# A minibinder against an actinomycete DUF35 domain-containing protein

Target sequence: MARPTEETAPEPPRIWEKTGGGAVLIGWACGQCGQRGLPRQYFGCERCGAPREDISESALAARGVLRSSASIERHAVWPVPFLMGEVELDDGPIVHSFLSAETAWEPGMRVAGDADDLSREPYLIFVLEEKPHGTHH

Starting binder: SLYDIIRFLVRLLIFLFFGDLFAENIADISIYESDDYVKVRVTFDDGETIYFNLRKSGGKWVLDESADDADKLEKNDIEIRFR

Modelled complex:
């Protein structure tokens, strides 16, 4: 199956950004009801029906609770194994993204997004949300 | 439940093969369970449809390469183990 591609390509849509306060995911927020979602869009609020002028871009903190994790044990391109998770963000949306291999993950653990790589192709990865007195590994 | 696990697997597979933008455009996931495998149909918002089979083997979920539409996923051998 051919993958959909955009016909014009000045800049691809931003999906996440690294900030001084941590990683954020770029989504939308409704000015009328407060609903948030991913990815960024301006077509209107799916919850309350508010029109496009009430929809704004919103940076959603990449922080939340891990719902599930999985190990990818074979992949044609990327070194294996690597971990992925299903994260319920504190701001509401559920996202799927990479998980750090440094933690023995269990459902219910808190996670925070960060950038794993300083190369030309950095990517978002979720790590254990740091505790004030926790042991670091 | 099995259906929750399969829906998670499907979203991971679409993310891994097509990226997160394409995964956000899933309109429907239909699951057809068999004793030997689970057949999945994914329909996207633009009406495009793909099919693949999943098999559980040795505690892992794998994409069954003999499935009718598995070749459309372009030789990405993927094995996934839930925790």
């Amino acid at each position: 199956m051919a993958r959909p591609t955009e016909e014009t390509a000045p800049e691809p849509p931003r999906i996440w950004e690294k900030t001084g306060g941590g990683a954020v995911l770029i989504g939308w927020a409704c000015g009328q009801c407060g609903q948030r979602g991913l990815p960024r869009q301006y077509f209107g609020c799916e919850r309350c029906g508010a029109p496009r002028e009430d929809i704004s871009e919103s940076a959603l903190a990449a922080r939340g609770v891990l719902r599930s994790s999985a190990s990818i044990e074979r992949h044609a391109v990327w070194p294996v194994p690597f971990l992925m998770g299903e994260v319920e963000l504190d701001d509401g949306p559920i996202v799927h993204s990479f998980l750090s291999a440094e933690t023995a993950w269990e459902p219910g653990m808190r996670v925070a997004g960060d950038a794993d790589d300083l190369s030309r192709e950095p990517y978002l990865i979720f790590v254990l949300e740091e505790k004030p007195h926790g042991t670091h590994h | 439940s099995l259906y929750d696990i399969i829906r998670f697997l499907v979203r991971l597979l679409i993310f891994l093969f097509f990226g997160d933008l394409f995964a956000e455009n899933i309109a429907d996931i239909s699951i057809y369970e068999s004793d030997d495998y689970v057949k999945v149909r994914v329909t996207f918002d633009d009406g495009e449809t793909i099919y693949f089979n999943l098999r559980k083997s040795g505690g892992k979920w794998v994409l069954d390469e003999s499935a009718d539409d598995a070749d459309k996923l372009e030789k990405n051998d993927i094995e996934i183990r839930f925790r």

The site on this DUF35 protein included the strand from L66 to R74, neighbouring strand residues such as M84 and H96, and loops carrying P12, I15 and P39. Every structure here was predicted, and every verdict on binding was computed from those models rather than measured. Each mutant was compared with the baseline, the best design up to that point.

## The helices and strand 5

The binder bearing R11->K/V62->R/A70->D/D77->E was predicted to hold the target far better than the starting design, which had no reliable placement. Binder K11, in helix 1, rested against target H96, and E77, in strand 5, formed a salt bridge with target R74. Binder R62 lay near that same positive charge, while D70 made no steady contact. No edit could be credited alone; all four entered the baseline.

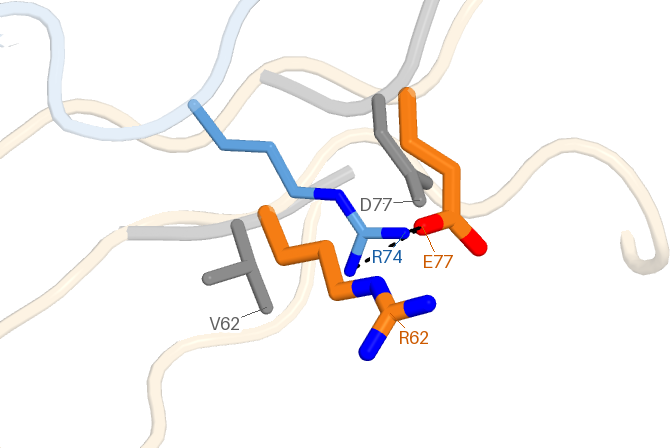
D77->E and V62->R beside target R74, with old side chains gray, new ones orange and target residues blue. Dashes in these pictures mark polar contacts in a single prediction; some don't hold up in repeat predictions, and the text doesn't count them.

With K11->E/F15->M, the complex was expected to be far less stable. Binder F15 had lain across target M84, H96, S97 and F98, and the mutant could not be placed reliably. Losing that broad ring, reversing the charge at 11, or both may have been responsible.

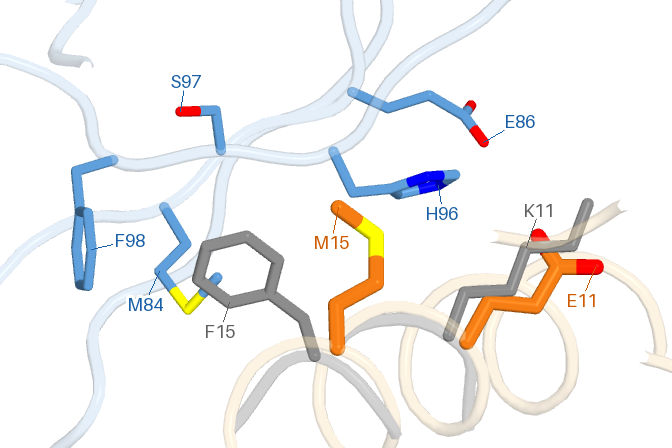
F15->M and K11->E laid onto the earlier pose, near target M84, H96 and F98.

In the L21->Y/N76->I mutant, predicted binding was far stronger. Binder Y21, in helix 2, met target P12, I15 and P39, as leucine had. Binder I76 leaned on target H75, where asparagine had only grazed A76. The pose shifted, bringing binder D20 to target R14 and I15, and binder F22 to target P12. Better seating of helix 2 may explain the gain. Both edits joined the baseline.

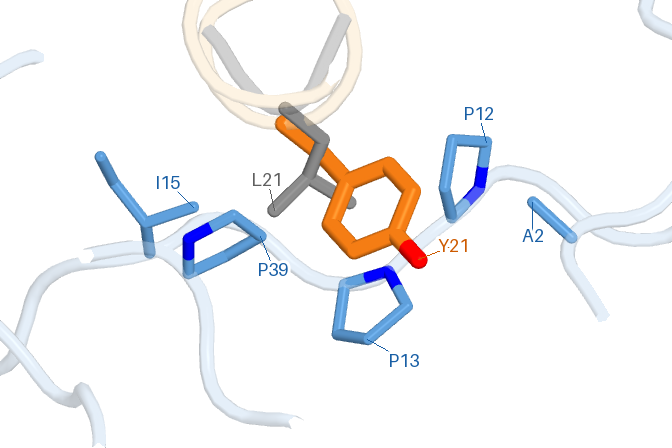
L21->Y among target P12, I15 and P39.

For K75->D/F82->N, predicted binding moved neither way, so the baseline stayed. Binder F82 had touched target L66 through S69 and W105 through P107. Asparagine kept fewer of these contacts but hydrogen-bonded to target S69 and W105, while binder D75 gained a backbone bond to target H75, perhaps compensating.

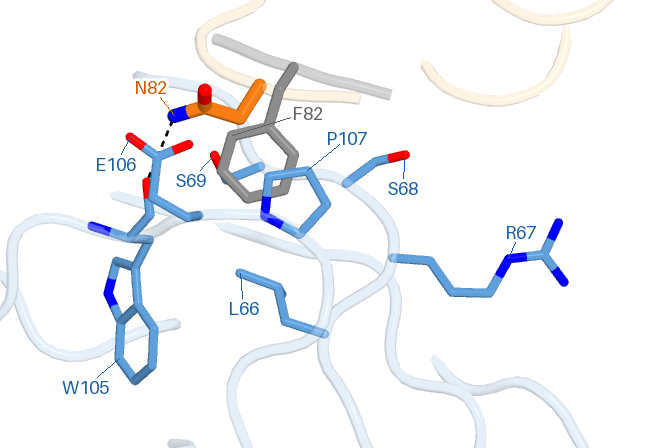
F82->N beside target S69, W105 and P107.

Set against the baseline, E77->D/F82->I was judged equivalent in modelled binding and was not kept. In a shifted pose, binder I82 only brushed target S69 and A70, while binder D77 formed a salt bridge with target R74 and backbone bonds with H75 and A76. The ring at 82 again seemed dispensable.

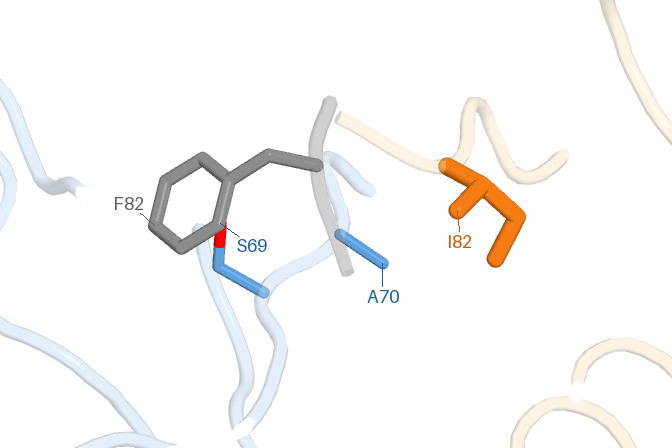
F82->I near target S69 and A70, with the old binder laid onto the new pose.

## The helices, the target's P12 loop and H96

The binder bearing Y21->E/E74->R was predicted to stick far worse and had no dependable pose. Binder E74 had made no steady contact, so the likelier cause was a carboxylate placed among the target's nonpolar P12, I15 and P39.

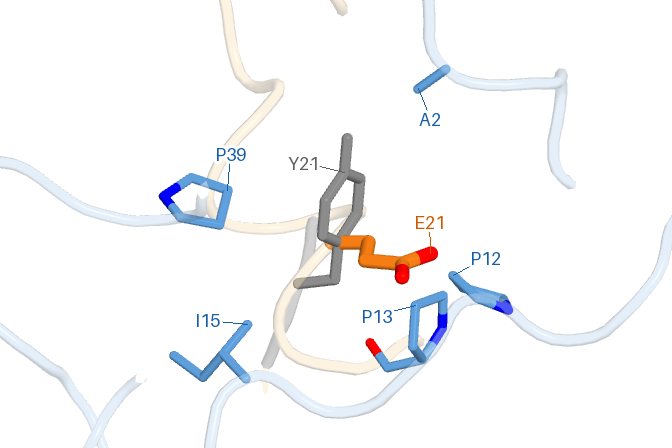
Y21->E laid onto the earlier pose, near target P12, I15 and P39.

With K11->N/Y21->F, the modelled complex was far less stable. Binder N11 still met target H96, but F21 only skimmed target I15, and the shifted binder lost contacts from D20 and F22. The tyrosine hydroxyl may have mattered, although no hydrogen bond to the target explained why, and N11 could have contributed.

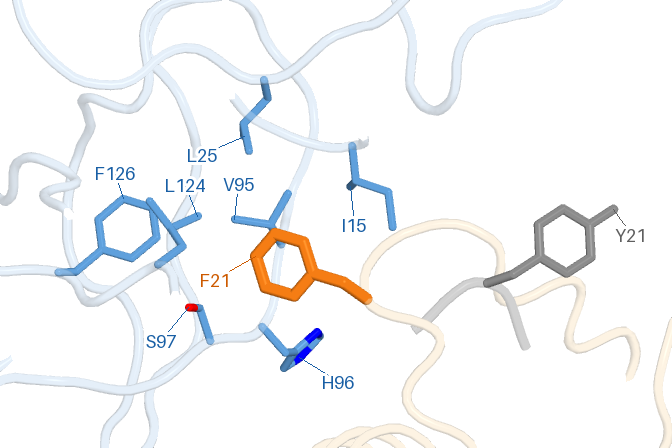
Y21->F near target I15, V95 and H96, with the old binder laid onto the new pose.

In the D20->P/E79->L mutant, computed binding was about as strong as in the baseline, which was retained. Proline kept contact with target I15 but gave up aspartate's hydrogen bonds to I15 and W16. Binder L79 preserved the backbone bond to target S71 and removed a negative charge near target E73, so a loss and a gain may have cancelled.

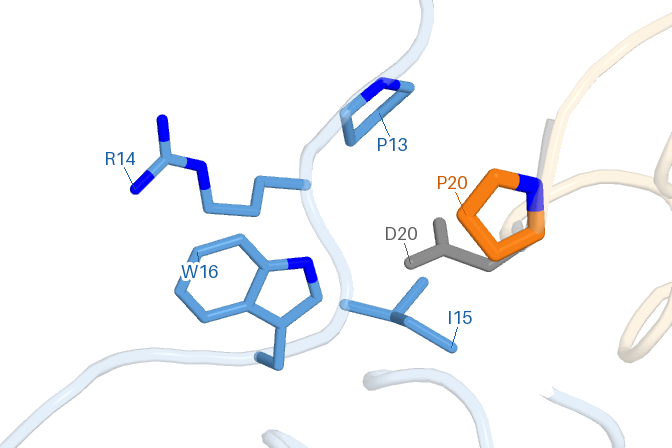
D20->P beside target R14, I15 and W16.

For D20->R/E77->Q, predicted binding went sharply downward. Binder R20 traded hydrogen bonds with target I15 and W16 for bonds with H96 and S97, and binder Y21 and F22 left target P12 as the pose moved. Binder Q77 still hydrogen-bonded to target R74 but offered no opposite charge.

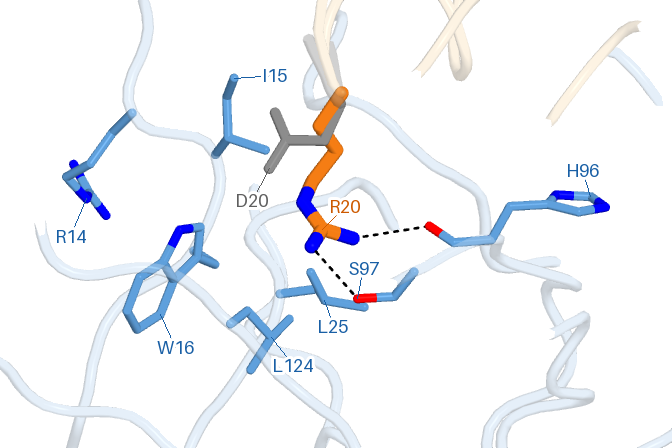
D20->R among target I15, W16, H96 and S97.

Compared with the baseline, F15->P/D46->S was judged far worse in predicted binding, with no credible placement. Binder D46 had no steady target partner. Proline probably did the damage, since it removed the ring lying on target M84 and H96 through F98 and tends to disrupt helices.

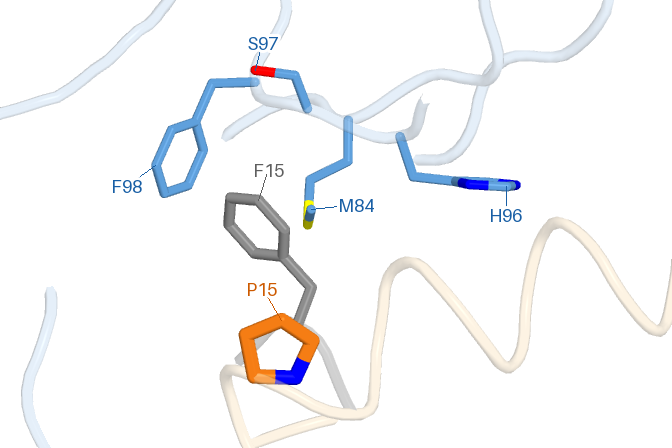
F15->P laid onto the earlier pose, against target M84, H96, S97 and F98.

## Helix 2 and the binder's C-terminal end

The binder bearing K11->R/E48->K/E77->T/F82->L was expected to hold far more weakly. Contact thinned at every edited position: R11 hardly reached target H96, K48 left target P4, T77 only grazed the target strand, and L82 had no steady partner. Binder R81 also lost its backbone bond to target S69. The causes could not be separated.

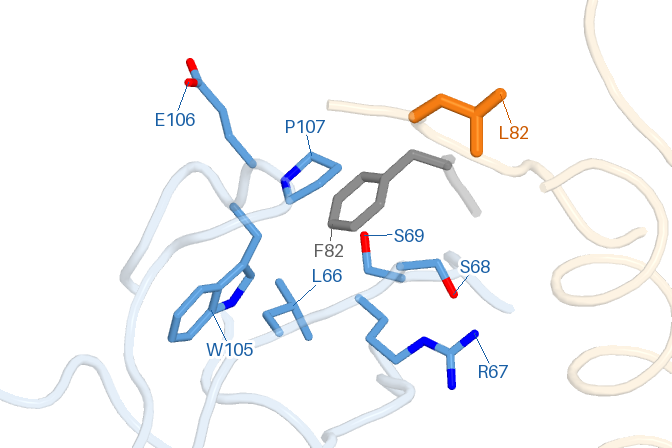
F82->L with target L66 through S69 and W105 through P107.

With Y21->I/D45->K, the complex was predicted to be about as stable as before, and neither edit was kept. Binder I21 lay along target P13, R14 and I15, giving up P12 and P39. Binder K45 gained a salt bridge to target E46, which may have masked a cost at 21.

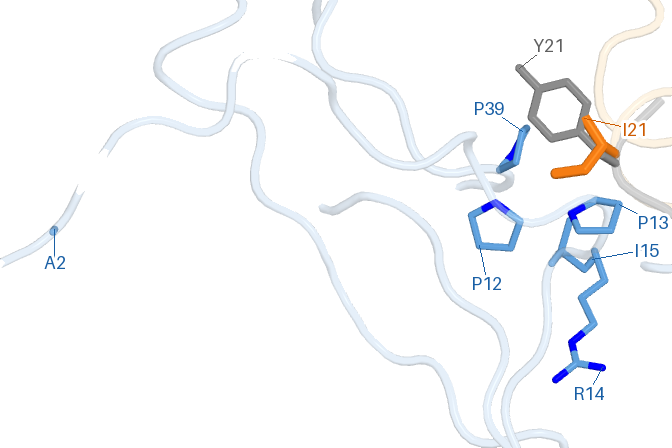
Y21->I beside target P12 through I15 and P39.

In the Y21->L/F82->L mutant, modelled binding was weaker. Binder L21 touched target I15 and S97 but no longer P12 or P39, and binder L82 only brushed target S69 and A70. The shifted pose also cost binder D20 and F22 their hold on target R14 and P12, suggesting a looser helix 2.

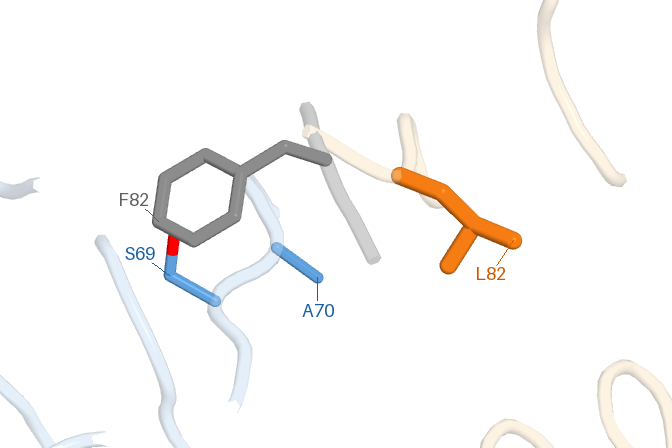
F82->L near target S69 and A70, with the old binder laid onto the new pose.

For Y21->W/L73->M/E77->R/F82->Y, predicted binding fell steeply, and no reliable pose emerged. The larger rings may have fitted poorly, or binder R77 may have repelled target R74, but there were no contacts to decide between these readings.

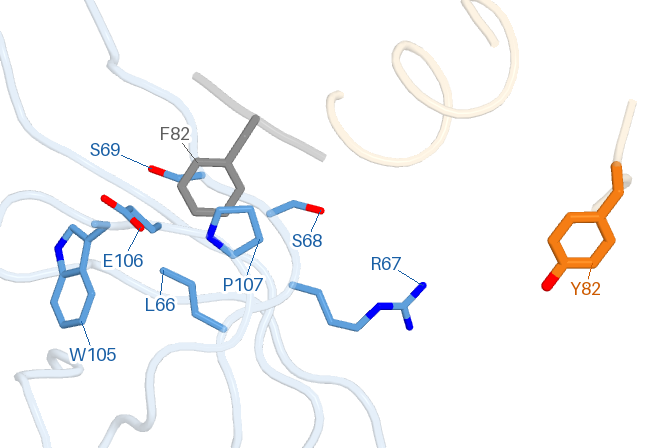
F82->Y laid onto the earlier pose, near target L66, S69 and W105.

Weighed against the baseline, Y21->V/L73->E came out far worse in computed binding. Binder V21 covered target P12 through I15 but missed P39, while binder position 73 still had no steady partner. As the pose moved, binder E24 lost its hydrogen bonds to target H96. The contacts did not clearly explain why this mutant fared so much worse than the one with isoleucine at 21.

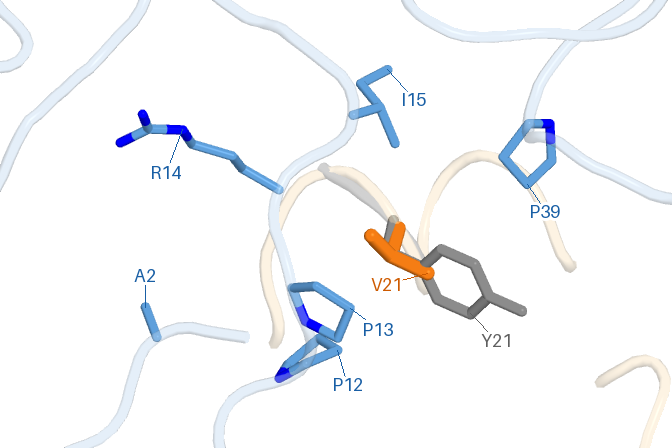
Y21->V beside target P12 through I15 and P39.

## Along the paired strands

The binder bearing L73->R/E77->L was predicted to stick less well. Binder R73 found no steady partner. Where glutamate had made backbone bonds to target E73 and R74, leucine only skimmed R74 through A76, and the backbone bond of binder E79 slid from target S71 to E73. Similar sliding had been tolerated with D77, so the missing negative charge was a plausible cause.

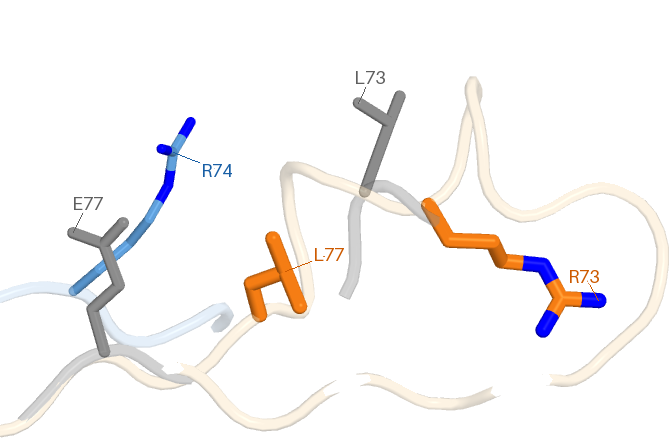
E77->L and L73->R with target R74, the old binder laid onto the new pose.

With F22->Y/R81->K, the expected stability of the complex was about unchanged, and the baseline stood. Binder Y22 still rested on target P12. Binder K81 lost touch with target S71 but kept the backbone bond to S69, which needs no particular side chain.

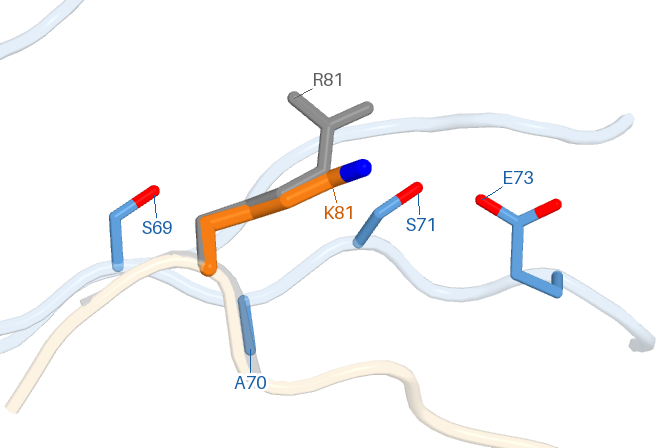
R81->K alongside target S69, A70 and S71.

In the I76->D/E77->D mutant, predicted binding was about as strong as before, and the edits were not adopted. Binder D76 gave up target H75 and only grazed R74, but in the shifted pose binder D77 made backbone bonds to target H75 and A76. The strand apparently tolerated another pairing while position 77 stayed acidic.

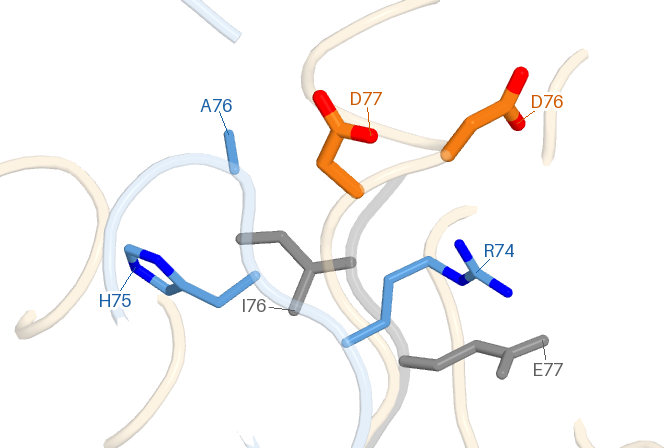
E77->D and I76->D near target R74, H75 and A76, with the old binder laid onto the new pose.

For E77->K/R83->Y, predicted binding dropped sharply, leaving no trustworthy placement. Binder R83 had formed a hydrogen bond to target S68 and a salt bridge with E86. Tyrosine could not supply that charge, and lysine at 77 would have faced the target's positive R74; either could account for the loss.

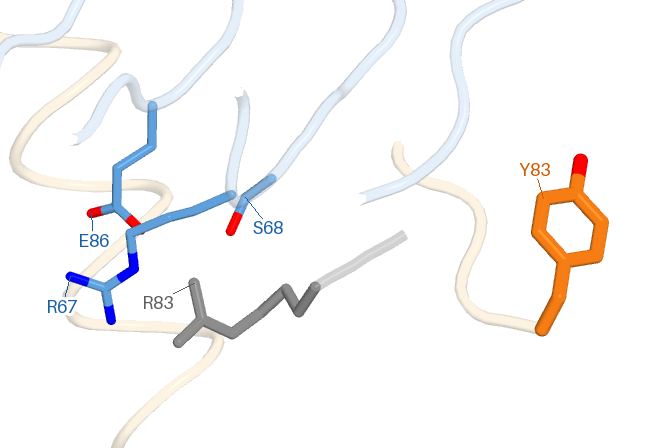
R83->Y laid onto the earlier pose, near target R67, S68 and E86.

## The whole interface

The best design carried R11->K/L21->Y/V62->R/A70->D/N76->I/D77->E. It had a confidently modelled interface and was predicted to bind far better than the start.

Final binder: SLYDIIRFLVKLLIFLFFGDYFAENIADISIYESDDYVKVRVTFDDGETIYFNLRKSGGKWRLDESADDDDKLEKIEIEIRFR

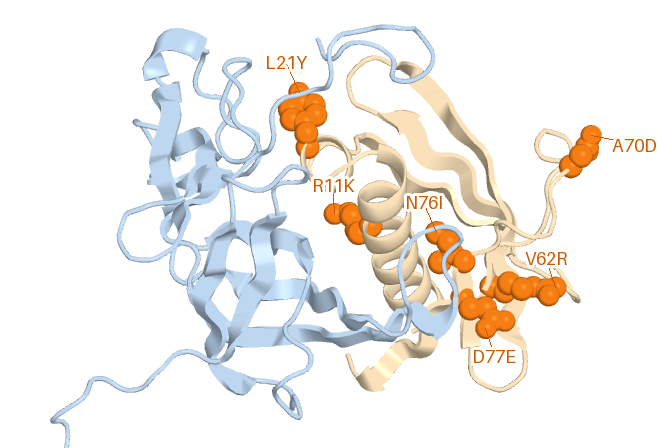
The final complex, with the target pale blue, the binder pale orange and side chains differing from the start as orange spheres.

The predictions favored a binder that joined two helices and a paired strand to the target, although edits always came in groups, so preferences at single positions remained inferences. In helix 1, nonpolar F8, L12, F15 and L16 covered the target surface around M84 and H96, with lysine favored at 11. In helix 2, tyrosine at 21 suited target P12, I15 and P39, supported by binder D20, F22 and E24. Isoleucine, alongside K45, was the only replacement at 21 that held level.

Along strand 5, the predictions favored backbone pairing through binder positions 77, 79 and 81, an acidic side chain at 77 near target R74, and R83 just beyond, facing target E86. Binder positions 22 and 81 accepted conservative changes, and 82 did not require a ring. The models argued against replacing binder F15, putting arginine at 20 or glutamate at 21, and making 77 neutral or positive.